The target was a ParB/Sulfiredoxin domain-containing protein from unclassified Candidatus Saccharibacteria, possibly a single domain of it: MKVDFSEVKKVFLTDHDINHGSNKYAMKCLIDANEQCNGRWIRRELNSIEVQRIVLPNHRSHNRKISNLPLVPETGLTVEDTLKRLNLLADYATKNPCCWNIIQRSRTSKSPVFLITQPLERNRDHSKLANFTGHRLYHLDGLHRLVAWGLNGRYVDRKYEPITAFIVGR

The starting design was a 63-residue minibinder: MRLEDLTPEQRRVFDELKKQAEARGLGPGGSRNPFIRFTSEEFIRSLLLAVRDYLADRRARAQ

Structure prediction before any mutation:
């Protein structure tokens, strides 16, 4: 369903306190993505395969003084790649408690995710994606929710609940 | 990175991570965790990524 950017912003602000710096950055990414894609937003539900194929940016530890064990070690890994890696890191929660706590708080969230159909230009999170030419969905906002849902088994067939996404671009 | 290209140090970390994962019921042949499914190839690739991350973390913390 086609939606105006004003609706996208309204939904984002319902669930995000813009006074937090990470949410300010996410809003700027939405604005830049809107401009890049000429306001062509849709809202739809994703299936479990689509969600697991979402391309993620690099995401370093919130407290690098304690650990260099990142949530997403390099840009270009998918949600599925990230989930599989995290399940092999038995001490992740101990080494990155800030990210882990955000993930745990996110596991029951019903908030939509925000995606773009091409890498966002002039963006530090998407800068290494410029060579990707496939028909992929790229993360703008929702990383911790995407990870939390997968760790909680939401993407397996009998527990799957559709995930709402706002998607900009072709 | 490929399994056969691991240094002895990388292989020790790989074997330890693999042992820990299998003890938790993860792996391709008999996973007891219904949320995580690995083919044999996926299991090895995911372990190799984890090895890289752990060794990078160890090096950074030693400095």
């Amino acid at each position: 369903m086609k939606v105006d950017f004003s609706e996208v912003k309204k939904v984002f602000l319902t669930d995000h306190d813009i006074n937090h710096g990470s949410n300010k950055y996410a809003m700027k990414c939405l604005i830049d993505a809107n401009e890049q894609c000429n306001g062509r937003w849709i809202r739809r539900e994703l299936n479990s395969i689509e969600v697991q194929r979402i391309v993620l940016p690099n995401h370093r530890s919130h407290n690098r003084k304690i650990s260099n064990l990142p949530l997403v070690p390099e840009t270009g890994l998918t949600v599925e790649d990230t989930l599989k890696r995290l399940n092999l890191l038995a001490d992740y929660a101990t080494k990155n408690p800030c990210c882990w706590n955000i993930i745990q708080r996110s596991r029951t969230s019903k908030s939509p995710v925000f995606l773009i159909t091409q890498p966002l230009e002039r963006n530090r999170d998407h800068s290494k994606l410029a060579n990707f030419t496939g028909h992929r969905l790229y993360h703008l906002d929702g990383l911790h929710r995407l990870v939390a849902w997968g760790l909680n088994g939401r993407y397996v067939d009998r527990k799957y609940e559709p995930i709402t996404a706002f998607i900009v671009g072709r | 990175m490929r399994l056969e290209d691991l240094t002895p140090e990388q292989r020790r970390v790989f074997d330890e991570l693999k042992k820990q994962a299998e003890a938790r019921g993860l792996g391709p042949g008999g996973s007891r965790n219904p949320f995580i499914r690995f083919t044999s190839e996926e299991f090895i690739r995911s372990l190799l990524l984890a090895v890289r991350d752990y060794l990078a973390d160890r090096r950074a913390r030693a400095q």

The site centred on a target helix bearing K84, R85, N87 and L88, flanked by P73 and E74 on one side and residues 150–159 on the other. The binder met it mainly with its second helix and the preceding loop. All structures were computer models, and all binding effects were predicted from them rather than measured. Each round altered the best design so far, called the reference.

The first round tried F35A/D53A/Y54K. In the binder, loop residue F35 lay against target N152 and G153. On the second helix, D53 touched target P73 and formed a salt bridge with R85, while Y54 met target L89 and hydrogen-bonded to D91. Modeling suggested that the binder lost affinity. The variant could not be placed reliably, and the loss could not be divided among the missing rings and charge.

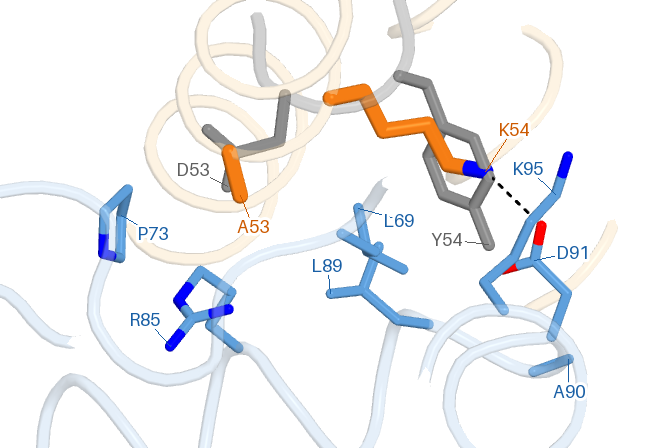
Y54K and D53A near target P73, R85, L89 and D91, with old side chains gray, new ones orange and target residues blue. Dashes in these pictures mark polar contacts in a single prediction; the text follows the consensus of the predictions, so the two can differ.

Next came L47E, at a second-helix leucine resting on target L88. In the predictions, this variant looked like a worse binder than the reference. No dependable pose emerged, but a carboxylate is costly to bury against a leucine, which may explain the result.

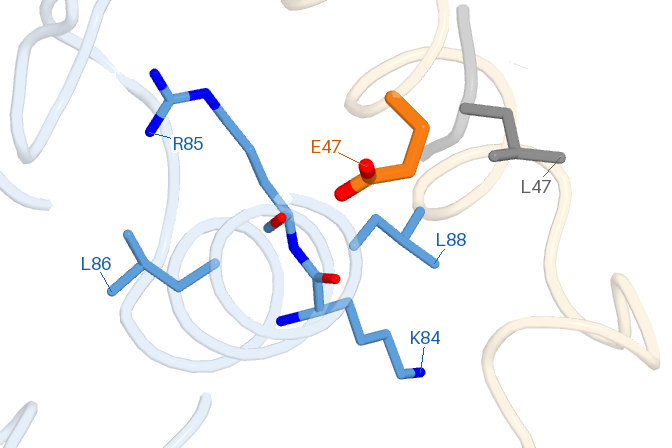
L47E laid onto the earlier pose, beside target K84, R85 and L88.

F35D/S46I/D53A replaced the binder's ring beside target N152 and G153, its serine against L88 and its aspartate paired with R85. With these substitutions in place, the binder was expected to bind more loosely. Its position was uncertain, and no single change could be blamed.

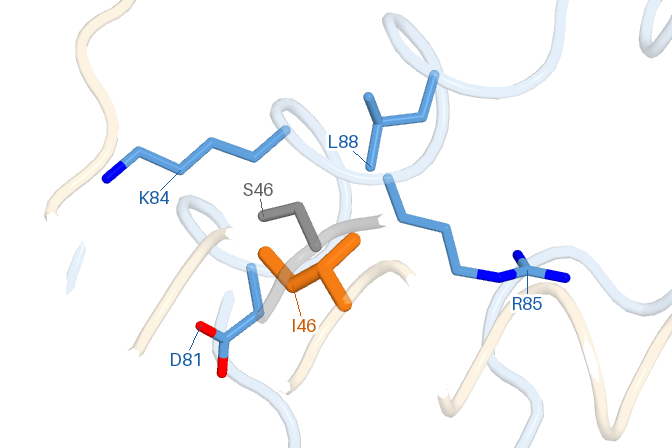
S46I near target K84, R85 and L88.

R52Y changed a second-helix arginine that formed a salt bridge with target E74. Compared with the reference, it produced looser predicted binding. The model settled on no clear arrangement, though a neutral tyrosine presumably could not replace the charge pairing.

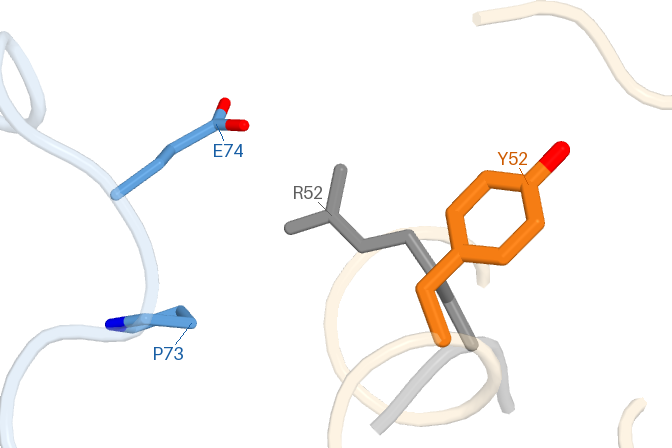
R52Y beside target P73 and E74.

S46T added a methyl group to the binder serine that touched target L88. Modeling suggested a gain in affinity, and the variant became the reference. The threonine reached both target R85 and L88, probably filling a little spare room while keeping its hydroxyl. Elsewhere, binder R24 gained a hydrogen bond to the L88 backbone and binder D53 met target P70, although binder F38 left L88.

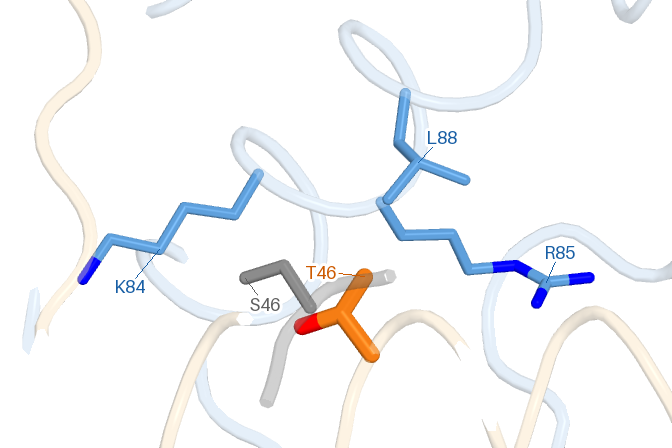
S46T among target K84, R85 and L88.

In F38R/F43M/Y54P, the binder exchanged aromatic residues that had touched target K84, L88 and the L69/L89/D91 patch, respectively. The variant was modelled as a far worse binder and could not be positioned with confidence. Proline may have disturbed the second helix and arginine may have repelled K84, but neither was tested alone.

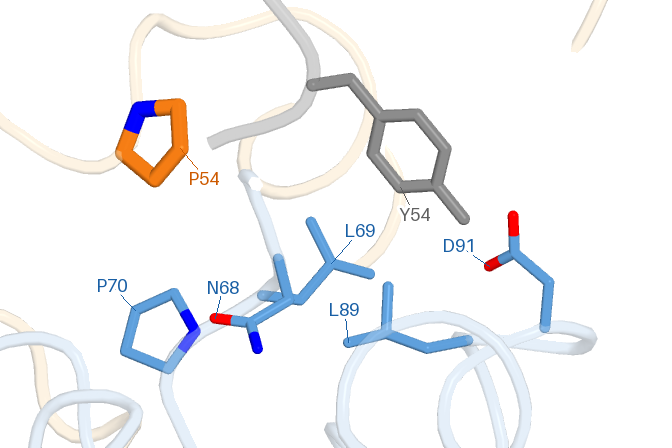
Y54P laid onto the earlier pose, near target L69, L89 and D91.

R45L/T46L/D53W lay wholly on the second helix. Binder R45 had paired with target D81, T46 had nestled against R85 and L88, and D53 had touched P70 and paired with R85. So altered, the binder was predicted to bind far more loosely. Without a trustworthy pose, lost salt bridges and added bulk both remained plausible causes.

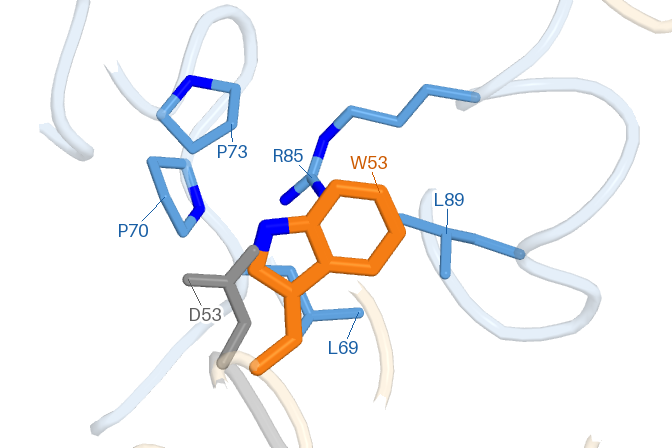
D53W laid onto the earlier pose, near target P70, P73 and R85.

F35S removed the binder's loop ring, which now lay against target G153 and V156. The substitution produced looser predicted binding than the reference. Serine kept contact with V156 but not G153, and binder F38 returned to target L88. The ring's broader surface apparently helped in this background.

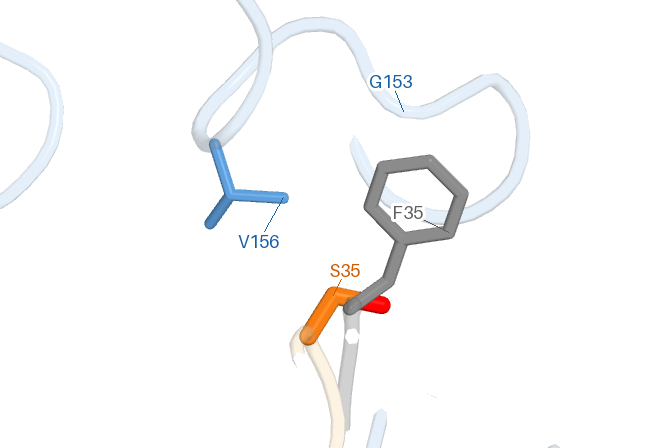
F35S beside target G153 and V156.

L26V shortened a binder loop residue that only grazed target N87 and L88. Modeling suggested that affinity rose, and the substitution was carried forward. Valine made firmer contact with L88, perhaps because its compact, branched shape seated the loop better.

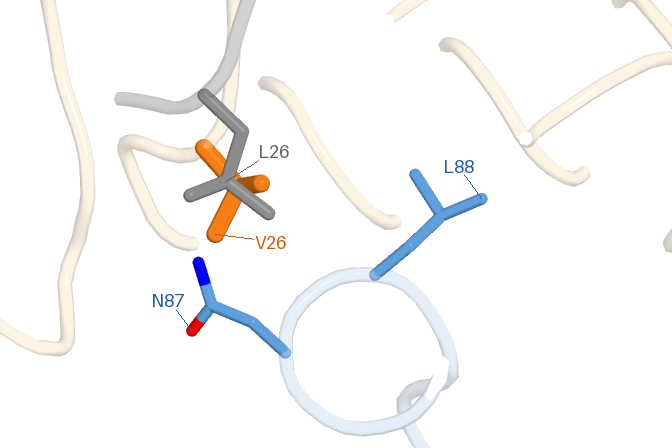
L26V beside target N87 and L88.

F35S was then tried on the new reference, where the binder's ring spanned target N152, G153, V156 and K159. The variant looked like neither a better nor a worse binder in the predictions, and it was not kept. Serine merely brushed V156, while binder F38 again reached target L88. Since that also happened in the earlier F35S round, the contacts did not explain the different outcome.

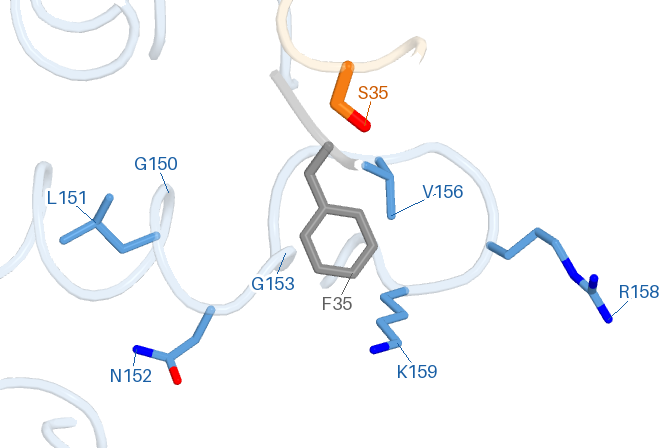
F35S near target N152, G153, V156 and K159.

F35S/E42Q/D53A combined removal of that ring with the loss of two second-helix charges. Binder E42 had formed a salt bridge with target K84 but sat near the like-charged E80, and D53 had touched target P70 and paired with R85. The resulting binder was expected to bind far more loosely. Binder Q42 stayed against K84, while A53 only skimmed the target. Binder S35 now hydrogen-bonded to target Q52 and, through its backbone, to K84, and binder N33 lost its bond to the target L151 backbone. The loop had apparently shifted, and new contacts from binder R37 and L49 did not seem to compensate.

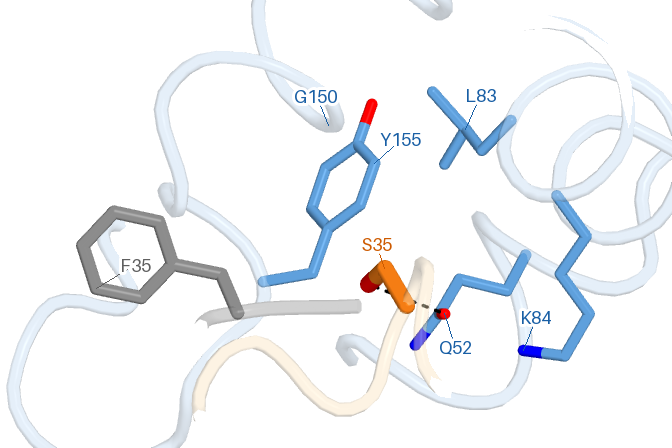
F35S near target Q52, L83 and K84, with the old binder laid onto the new pose.

A50Q enlarged a second-helix alanine that had scarcely reached target R85 and L89. It produced far looser predicted binding than the reference. Glutamine lay against target L88 and L89, but binder Y54 lost its contacts with L69 and L89 and its hydrogen bond to D91. With these neighbours, the longer side chain may have displaced Y54 without finding a polar partner of its own.

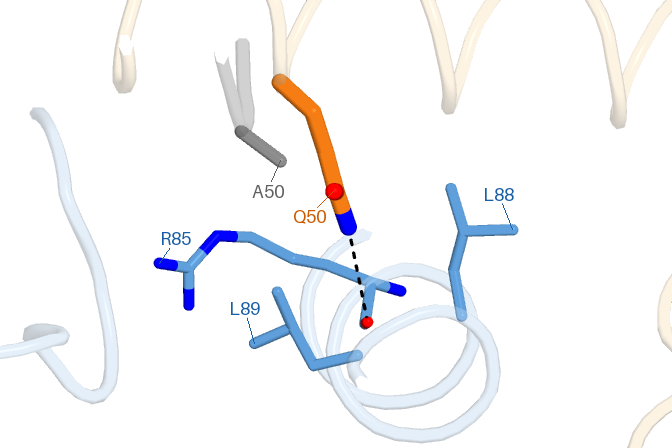
A50Q near target R85, L88 and L89.

A60L altered a residue near the end of the binder's second helix, in marginal contact with target I66. Modeling suggested that the binder retained its affinity, and the reference stood. Leucine found no lasting partner, so the position probably lay too far out to matter.

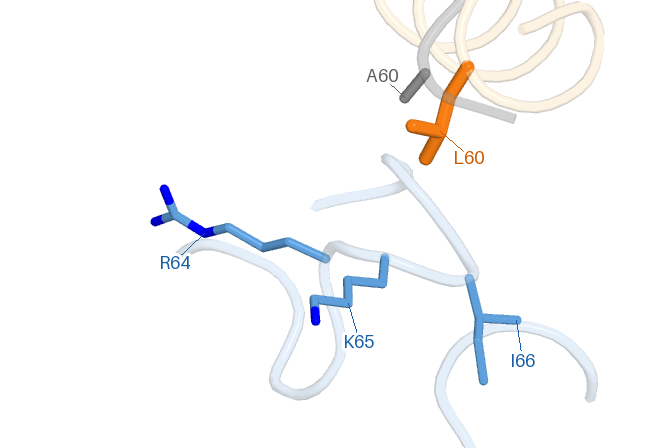
A60L near target R64, K65 and I66.

E42Q/A50Q/D53A changed the binder glutamate by target K84 and E80, the alanine near R85 and L89, and the aspartate by P70 and R85. The variant was modelled as a better binder and became the reference. Binder Q50 hydrogen-bonded to target R85 while lying against L88 and L89, Q42 stayed on K84, and A53 met P73. In the binder loop, I36 reached target L151, and the backbones of I36 and R37 bonded to target N87 and K84, respectively. Binder Y54 lost the same contacts as with A50Q alone, so that loss need not be decisive. Removing D53 may have freed R85 for the glutamine, and Q42 may have eased repulsion from E80, but the gain belonged to the combination.

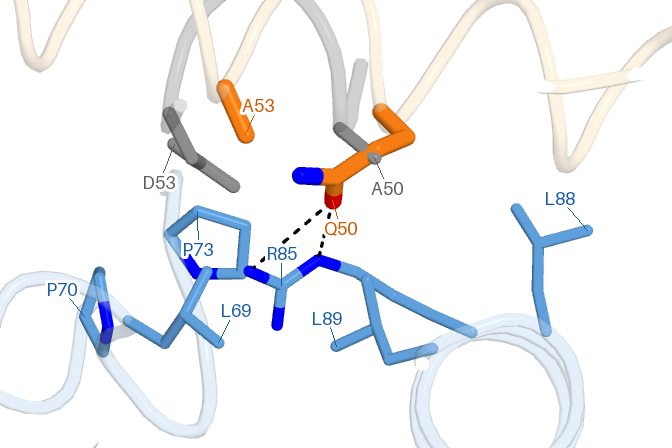
D53A and A50Q near target P73, R85, L88 and L89.

A21D/I36P/F38L involved the binder's first helix and loop. A21 had been at the fringe of target L88, and F38 had rested on K84. I36 had fitted among target L83, K84, N87 and L151, with a backbone hydrogen bond to N87. With these changes, the binder was predicted to bind far more loosely, and no reliable pose was found. Proline lacks a backbone NH and restricts a loop's shape, and aspartate suits a leucine surface poorly, but their separate effects were unknown.

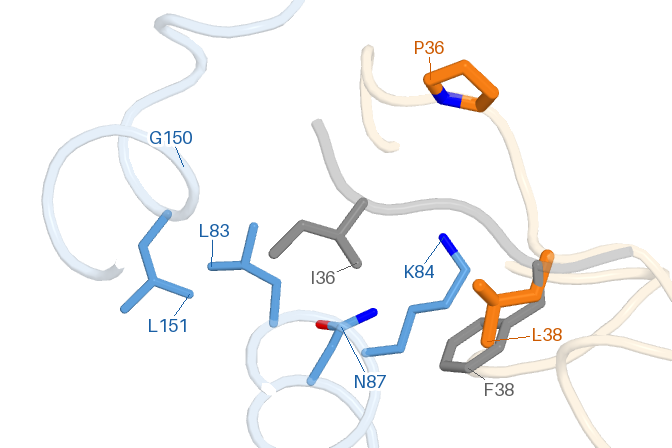
I36P and F38L laid onto the earlier pose, near target L83, K84, N87 and L151.

I36Y put an aromatic ring in place of the binder isoleucine lodged among target L83, K84, N87 and L151. It produced far looser predicted binding than the reference. Tyrosine touched only N87. Binder S31 and N33 lost their hydrogen bonds to N87, N33 also lost the L151 backbone, and binder F35 moved to target Q52, L83 and Y155. The ring was probably too large for the recess and forced the loop to rearrange.

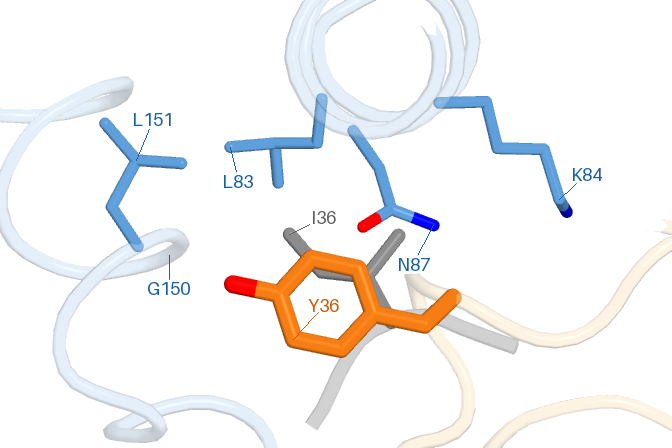
I36Y near target L83, K84, N87 and L151.

The best design carried L26V/E42Q/S46T/A50Q/D53A. It had a confidently modelled interface and was predicted to bind far better than the start: MRLEDLTPEQRRVFDELKKQAEARGVGPGGSRNPFIRFTSEQFIRTLLLQVRAYLADRRARAQ

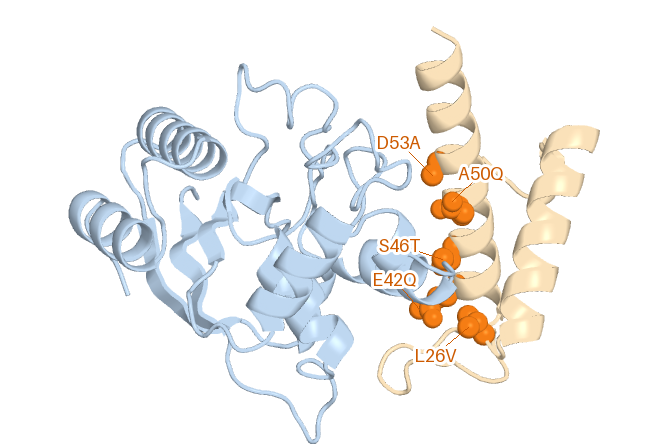
The final complex, with the target pale blue, the binder pale orange and side chains that differ from the start as orange spheres.

Overall, the predictions favored a close, largely uncharged fit around target L88, supplied by binder F43, a threonine at 46 and a leucine at 47, with a compact valine at loop position 26. They favored isoleucine at binder position 36, in a loop hydrogen-bonded to target K84, N87 and L151, and arginine at 52 opposite target E74. Glutamine at binder position 50 was favored beside target R85 only in company with Q42 and A53. The ring at binder position 35 helped in some backgrounds, whereas enlarging position 60 offered nothing. The predictions argued against an acid at binder position 47, a bulky ring at 36, loss of the positive charge at 52, and judging a substitution apart from its neighbours.